# Shaping a helical minibinder against sigma-24

The target, DNA-directed RNA polymerase subunit sigma-24 from Pseudoalteromonas: MEPSKVALLVLSAQQGNRRAFETLCEAFYQPSWRFAMKLSGQRACADDICQDVWTSVAKKLGQLKEPSAFRAWVFRAIYRRFISQKQGESRFEDTQPEQAYETPDLDTSLSILALINQLADDERHCVYLFYLEQMSLRDIANILDVPQGTVKSRLNRARAQLRAMVNEEQAS

The starting design, an 83-residue minibinder: DELRRRLIRIFNEQQRELRNAPLDRDEARELIRSYIRELREEAEEHDGDGGEELVEALERLLFILFDIMYGDDDDDDFYDILR

Predicted starting complex, target first:
Amino acid sequence: MEPSKVALLVLSAQQGNRRAFETLCEAFYQPSWRFAMKLSGQRACADDICQDVWTSVAKKLGQLKEPSAFRAWVFRAIYRRFISQKQGESRFEDTQPEQAYETPDLDTSLSILALINQLADDERHCVYLFYLEQMSLRDIANILDVPQGTVKSRLNRARAQLRAMVNEEQAS
Amino acid sequence: DELRRRLIRIFNEQQRELRNAPLDRDEARELIRSYIRELREEAEEHDGDGGEELVEALERLLFILFDIMYGDDDDDDFYDILR
Repeated sequence: MEPSKVALLVLSAQQGNRRAFETLCEAFYQPSWRFAMKLSGQRACADDICQDVWTSVAKKLGQLKEPSAFRAWVFRAIYRRFISQKQGESRFEDTQPEQAYETPDLDTSLSILALINQLADDERHCVYLFYLEQMSLRDIANILDVPQGTVKSRLNRARAQLRAMVNEEQAS
Repeated sequence: DELRRRLIRIFNEQQRELRNAPLDRDEARELIRSYIRELREEAEEHDGDGGEELVEALERLLFILFDIMYGDDDDDDFYDILR
């Protein structure tokens, strides 16, 4: 969905247009859920995060001052909810991962996805947002609540680690 | 579902080939462009729902691999590969 259309839908939804809000949900629920999955690694956790976040978005959309920032605003809410949930992670550590998604033909030892998953959390989150969601450094910094310089340093370390991992697997 | 499995199998071979090939940067860029065409043609052949989203994700993964293996300070070809 084009950024200008997002801004118009946000403005309309802020004025009470329920169809505009439903359109925003339809467009952004799945991307937000994928991010929650990348953070938590568990479908049940991602479902819970998204349910809470979208309920809050419905109540607080009027507080969004910059309509064009809607996507980053939702992703920030996802991240903040994940952090809150992670602080109680002892309740979730006993939960078995669900087998809702299969990738049976992926060679995970050679897959760039497997290498990304080995990164430290803060680096892995930056790689996801920058490369897979194609977000600006400014938006990533806002989502993760860190300075832009921190985002840049995390990406630089992530690239160096990924490069080292790729070279190590080739030598093997 | 069948399309998804085929696309993932193709991608795994592509990334394996890219990682093992002794290429310079220009050769790697052209190889990645051919990989992207291969994925798009396979998805187009099946006219699959959801196939376009998976192809886009796989293209982004190929680009990450290119960027970590061949990227440097004077590379501004990022979006040219995706075109």

The site is mostly helical. It combines greasy target residues, including Leu106, Leu110, Ile112, Leu113, Ile116, Leu132, Leu162 and Val166, with Tyr131 and charged neighbors such as Arg159 and Arg163. The binder meets it with helices 1 and 3.

Every structure and outcome here is computed, and none is measured. Each candidate is built on the reference, the best design up to that point, and compared with it.

## Helix 3 near the target's Tyr131 and Leu162

What happens with N12I in helix 1 and I64D in helix 3? The candidate comes out far behind in the prediction. In the reference, the binder's Asn12 rests on the target's Leu106, and Ile64 on Ile112 and Tyr131. The new model has no reliable placement. Burying a charge at 64 is a plausible cause, though Ile12 may contribute.

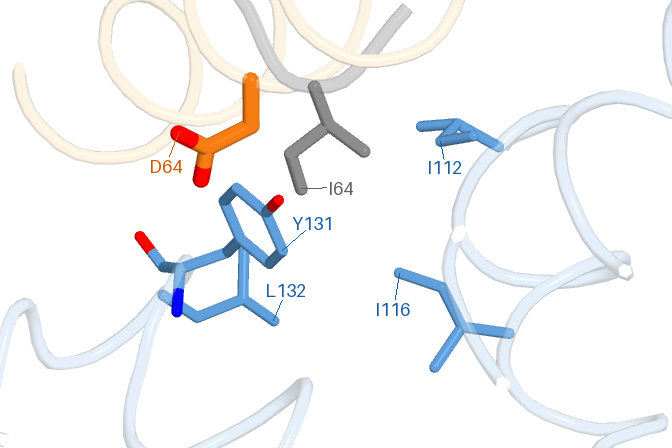
I64D beside the target's Ile112, Ile116, Tyr131 and Leu132, with the old side chain gray, the new one orange and target residues blue. The close-ups each come from a single predicted structure, whose polar contacts are dashed; the text follows the consensus of the predictions, so the two can differ.

How about I68D and M69F, neighbors in helix 3? This pair lands far behind, with no trustworthy pose. The binder's Ile68 normally packs against the target's Arg159 and Leu162, and its backbone hydrogen-bonds to Arg163, while Met69 has no consistent partner. Aspartate might seem suited to those arginines, but it probably sacrifices needed greasy packing.

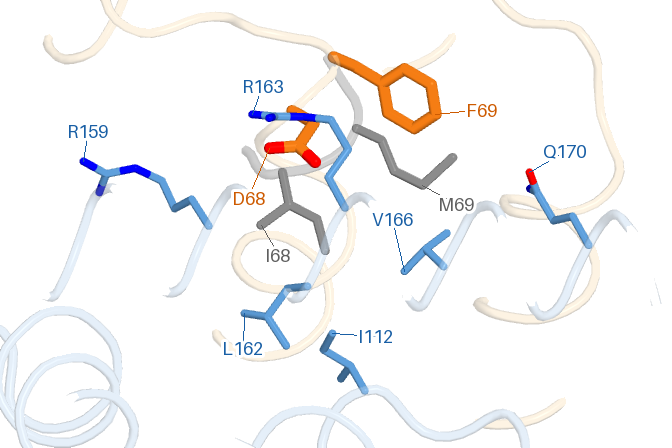
I68D and M69F laid onto the earlier pose, near the target's Arg159, Leu162 and Arg163.

Can the same helix take D67G with M69L? The prediction puts this candidate behind. The binder's Asp67 packs on and hydrogen-bonds to the target's Tyr131, whereas glycine only grazes Tyr131 and Arg159, and Leu69 just brushes Arg163. The binder's Leu61 also slips off Ile112. Glycine likely costs both a polar anchor and some helix stability.

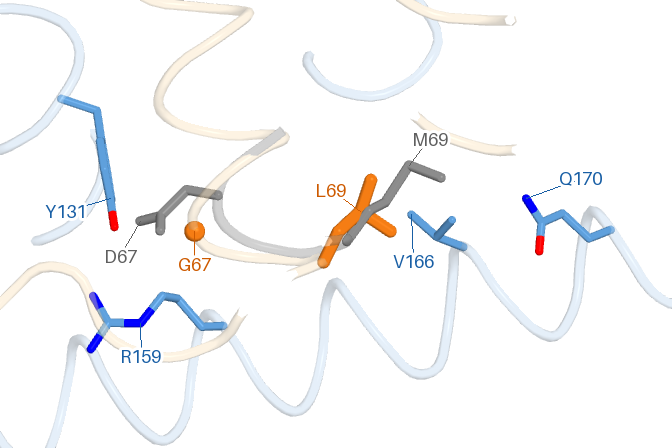
D67G and M69L with the target's Tyr131, Arg159 and Val166.

## Helix 1 and the flanks of helix 3

What do I8V and R16S, both in helix 1, change? The candidate comes out level, so the reference stays. The binder's Ile8 and Arg16 only skim the target's Asp105 and Asp107, respectively. Val8 skims Ser109 and Leu110 instead, and Ser16 has no lasting contact, so there seems little to lose here.

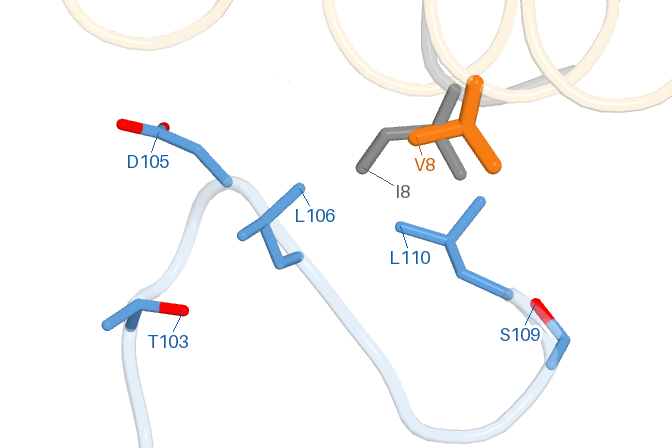
I8V near the target's Asp105, Ser109 and Leu110.

Is there room for N12M and the bulky I68W? Together they come out behind in the prediction. The pose shifts: the binder's Met12 sits on the target's Leu110 instead of Leu106, and Trp68 reaches Ile112 and Ile116, keeping Leu162 but leaving Arg159. Although the binder's Asp73 gains a salt bridge to Arg159, Arg60 loses its hydrogen bond to the target's Leu132 backbone. The large ring may be displacing helix 3.

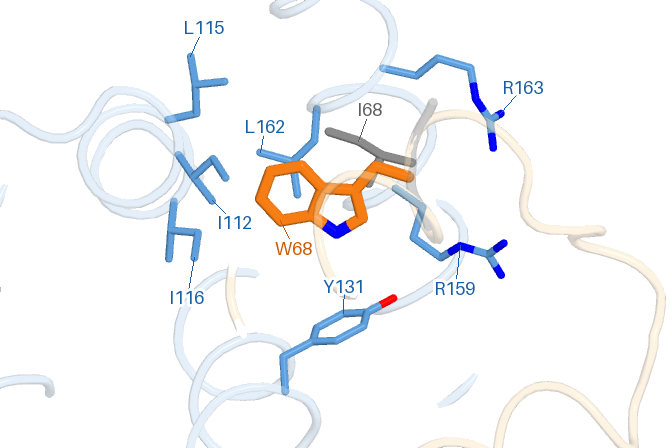
I68W among the target's Ile112, Ile116, Arg159 and Leu162.

Do R5M in helix 1 and E53P in helix 3 matter? The prediction barely moves. Neither position holds a steady target contact before or after, and the binder's Gln15 gains a hydrogen bond to the target's Leu110 backbone. Proline often disrupts helices, but it appears tolerated in this candidate.

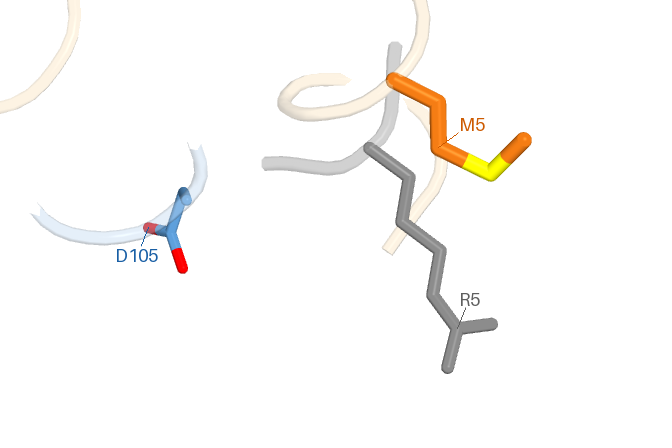
R5M and the target's Asp105.

What about F63Q alone, in helix 3? It finishes even with the reference. Neither phenylalanine nor glutamine engages the target consistently, and the binder's Ile68 merely trades the target's Arg159 for Arg163. The ring at 63 appears dispensable for this interface.

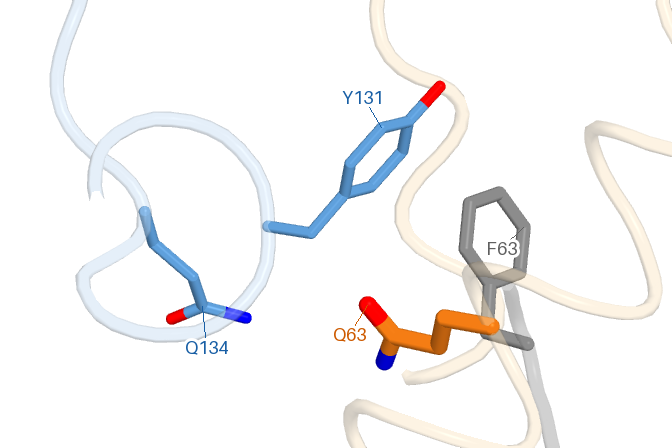
F63Q near the target's Tyr131 and Gln134.

## Along the binding face of helix 3

How do the conservative mutations L61V and D67N fare? They fall behind in the prediction. The binder's Leu61 spans the target's Ile112 and Leu113, but the shorter valine reaches only Leu113. Asn67 keeps both the packing and the hydrogen bond with Tyr131, and adds a hydrogen bond to Arg159. Reduced packing at 61 is a likely cost, though the lost charge at 67 could also matter.

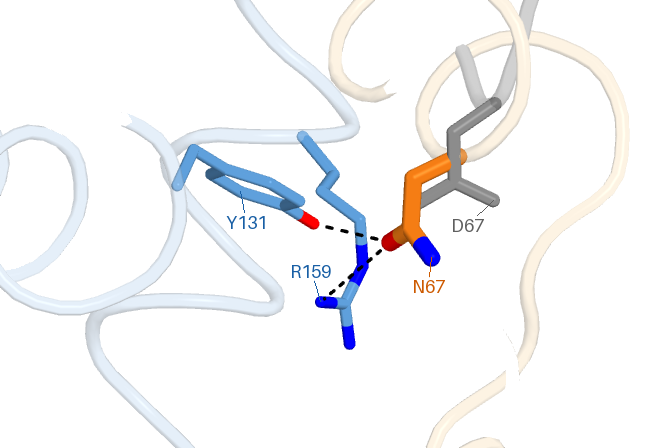
D67N with the target's Tyr131 and Arg159.

What comes of R60K and I64L, a helical turn apart? This candidate comes out ahead in the prediction and becomes the reference. The binder's Lys60 preserves arginine's contacts with the target's Leu132 and adds Gln134. Leu64 keeps Ile112 and Tyr131 while extending to Ile116 and Leu162, suggesting that branching farther from the backbone fills this hollow better. The binder's Glu53 also gains a salt bridge to the target's Arg34, and Leu61 picks up Leu132.

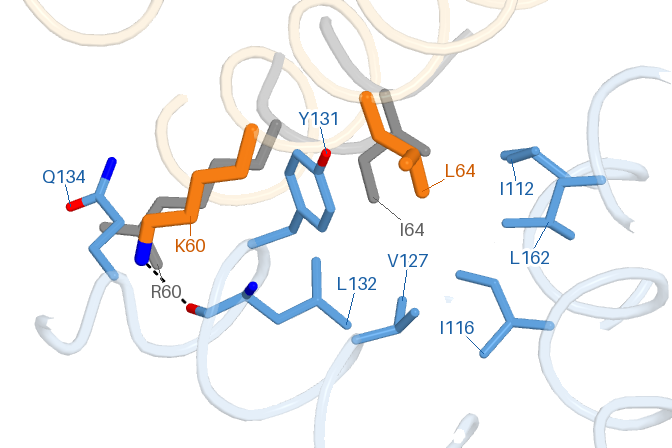
I64L and R60K with the target's Ile112, Ile116, Tyr131, Leu132, Gln134 and Leu162.

Where do E53K and L61M leave that helix? The pair comes out behind the new reference. Reversing the charge at binder position 53 removes the salt bridge to the target's Arg34. Met61 holds Ile112 and Leu113 but lets go of Leu132, and the binder's Leu65 loses Ile112. Either mutation could account for the predicted decline.

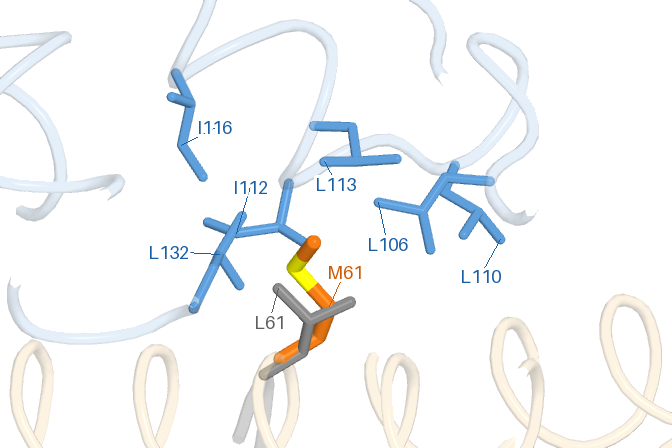
L61M near the target's Ile112, Leu113 and Leu132.

What does A57I, a larger greasy residue in helix 3, do? It pulls ahead in the prediction and is carried forward. Direct contacts do not explain this, since neither alanine nor isoleucine has a steady partner in these models. The gains appear in helix 1, where the binder's Ile8 packs on the target's Ser109 and Asn12 hydrogen-bonds to that residue's backbone. Ile57 may subtly adjust how the helices sit.

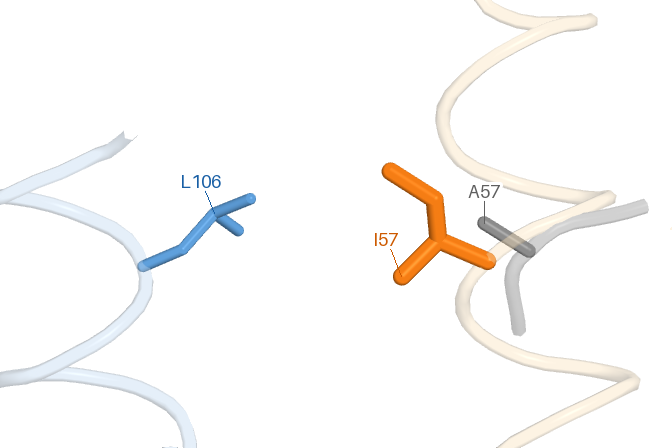
A57I beside the target's Leu106.

## The Leu110 stretch and the edges of the site

How does the design respond to F11H in helix 1 and D76E in helix 4? The result is roughly a tie. The binder's Phe11 covers the target's Leu110 and Ile112, while histidine keeps only Leu110. Position 76 stays unengaged. The binder's Leu64 and Leu65 also lose Ile112, but Gln15 moves onto it and Leu65 finds Val166, which may compensate.

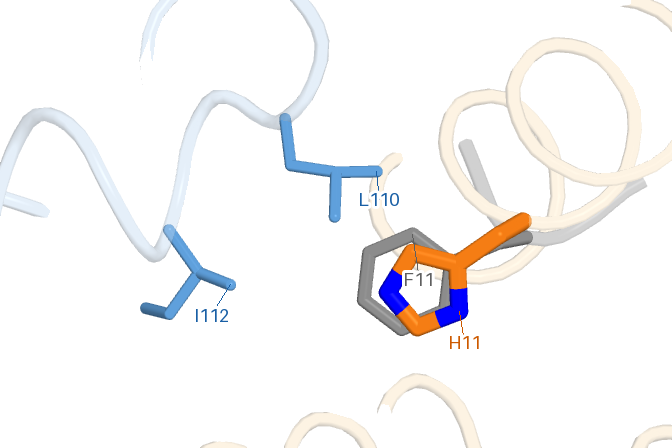
F11H with the target's Leu110 and Ile112.

And L65V in helix 3 with Y79Q in helix 4? Neither ahead nor behind, this candidate leaves the reference in place. Shortening the binder's Leu65 reduces its packing on the target's Ile112 to a light touch. Gln79 settles against Phe130, where tyrosine had no stable contact, while the binder's Phe78 loses Gln134. These small exchanges seem to cancel.

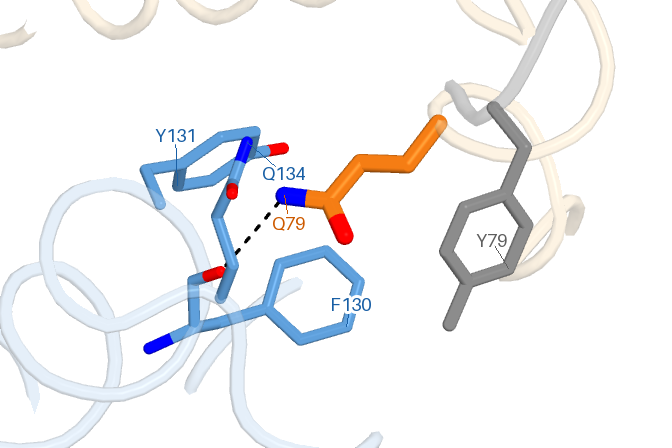
Y79Q near the target's Phe130, Tyr131 and Gln134, with the old binder laid onto the new pose.

What follows from I8Q in helix 1 and E53D in helix 3? The prediction places them behind. The binder's Ile8 by now packs on the target's Leu106 and Ser109, whereas polar glutamine only brushes Asp107. Asp53 keeps the negative charge but loses the Arg34 salt bridge, presumably for lack of reach. The binder's Asn12 also loses its bond to Ser109, and Leu58 comes off Leu110.

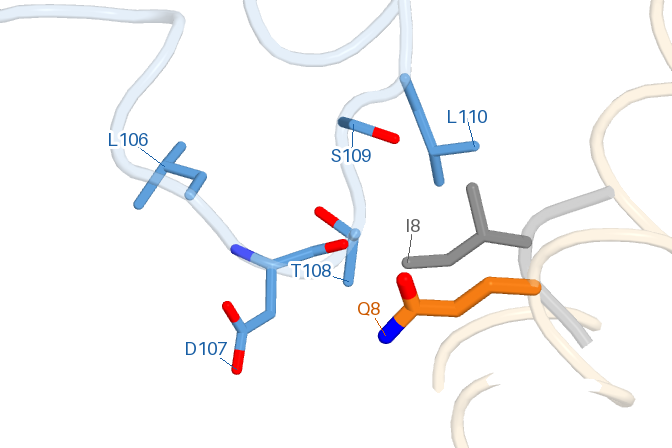
I8Q near the target's Leu106, Asp107 and Ser109.

## Binder position 64 and the ends of helix 1

What if L64I alone restores the starting residue? The reversion comes out behind in the prediction. The binder's Leu64 touches the target's Ile112, Ile116, Tyr131 and Leu162, but isoleucine retains only Tyr131. Helix 1 also loses hydrogen bonds to the target's Ser109 and Ser111. This mutation isolates position 64, and because the two residues are isomers, it points to shape as the deciding property.

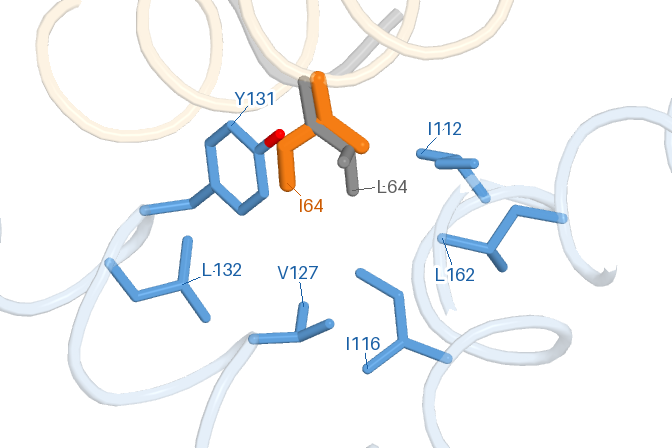
L64I among the target's Ile112, Ile116, Tyr131 and Leu162.

Can methionine serve in both helices 1 and 3, through I8M and L64M? This candidate trails the reference. The binder's Met64 keeps the target's Ile112, Ile116 and Tyr131 but misses Leu162. Met8 gives up Leu106 and Ser109 for a faint contact with Asp105, and the binder's Phe11 and Leu58 both lose Leu110. Being greasy is apparently not enough, although the two mutations' effects cannot be separated.

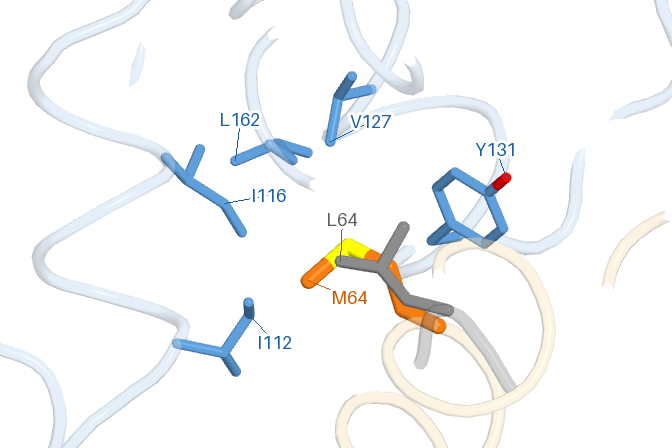
L64M with the target's Ile112, Ile116, Tyr131 and Leu162.

What about R19K in helix 1 together with L64R? The candidate drops far behind in the prediction, and its placement is too uncertain to read contacts from. The binder's Arg19 ordinarily packs on the target's Val166 and forms a salt bridge with Glu169, roles lysine could plausibly fill. The likelier problem is Arg64 which, like aspartate earlier, brings a charge into a hydrophobic hollow.

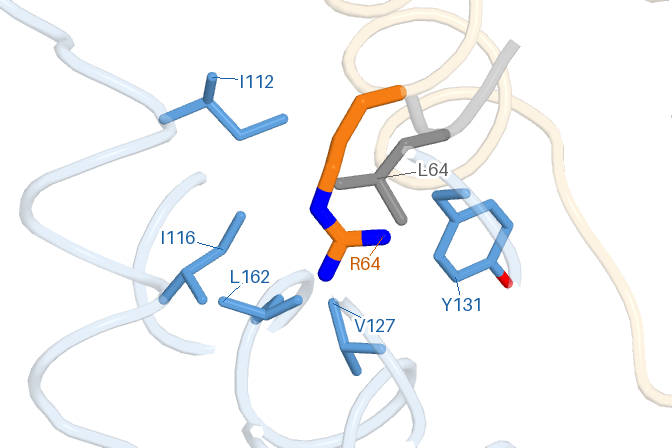
L64R among the target's Ile112, Ile116, Tyr131 and Leu162.

What is the effect of removing charges with R19Q in helix 1 and D74N in a loop? The pair comes out ahead in the prediction and becomes the reference. The binder's Gln19 still packs on the target's Val166 but gives up the Glu169 salt bridge, and Asn74 loses aspartate's bridge to the target's Lys152. These contacts do not explain the gain, though they suggest neither bridge is essential.

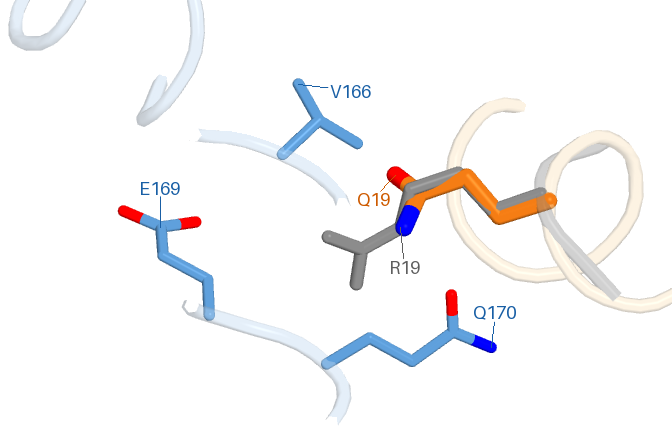
R19Q beside the target's Val166, Glu169 and Gln170.

## The whole interface

The best design overall carries R19Q, A57I, R60K, I64L and D74N: DELRRRLIRIFNEQQRELQNAPLDRDEARELIRSYIRELREEAEEHDGDGGEELVEILEKLLFLLFDIMYGDDNDDDFYDILR

It comes out far ahead of the start in the prediction, with a confidently modelled interface in which the binder's Ile57 now packs on the target's Leu106.

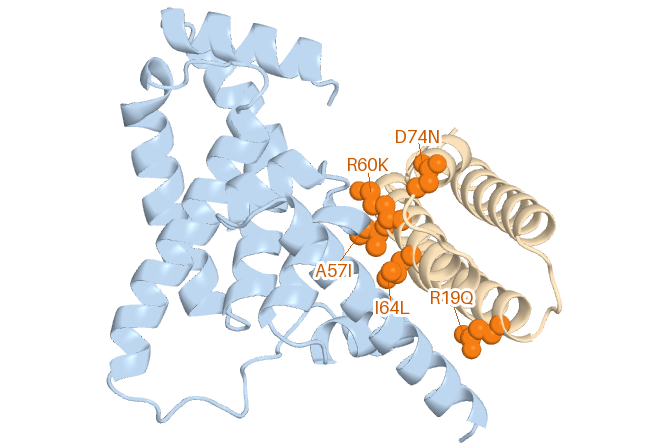
The final complex, with the target pale blue, the binder pale orange and side chains that differ from the start as orange spheres.

What does this target want from a binder? The predictions favor a closely fitted hydrophobic face on helix 3. The clearest preference is leucine at binder position 64, against the target's Ile112, Ile116, Tyr131 and Leu162. Around it, they favor the binder's Leu61 on Ile112, Leu113 and Leu132, Ile68 on Leu162 and Arg163, and isoleucine at 57. In helix 1, Ile8 and Phe11 extend the greasy face over the target's Leu106 and Leu110, though histidine at 11 is tolerated.

Polar contacts frame that face in the favored model. The binder's Asp67 hydrogen-bonds to the target's Tyr131, Lys60 to the Leu132 backbone and Asn12 to the Ser109 backbone, while Glu53 pairs with Arg34. That last bridge appears optional in an earlier design, which tolerates proline at 53. Neutral amides suit positions 19 and 74, at least together.

The predictions most strongly disfavor candidates with a charge at 64 or aspartate at 68. They also lean against isoleucine or methionine at 64, tryptophan at 68, glycine at 67, and valine or methionine at 61. Apart from isoleucine at 64, each of those warnings comes from paired mutations and remains an inference.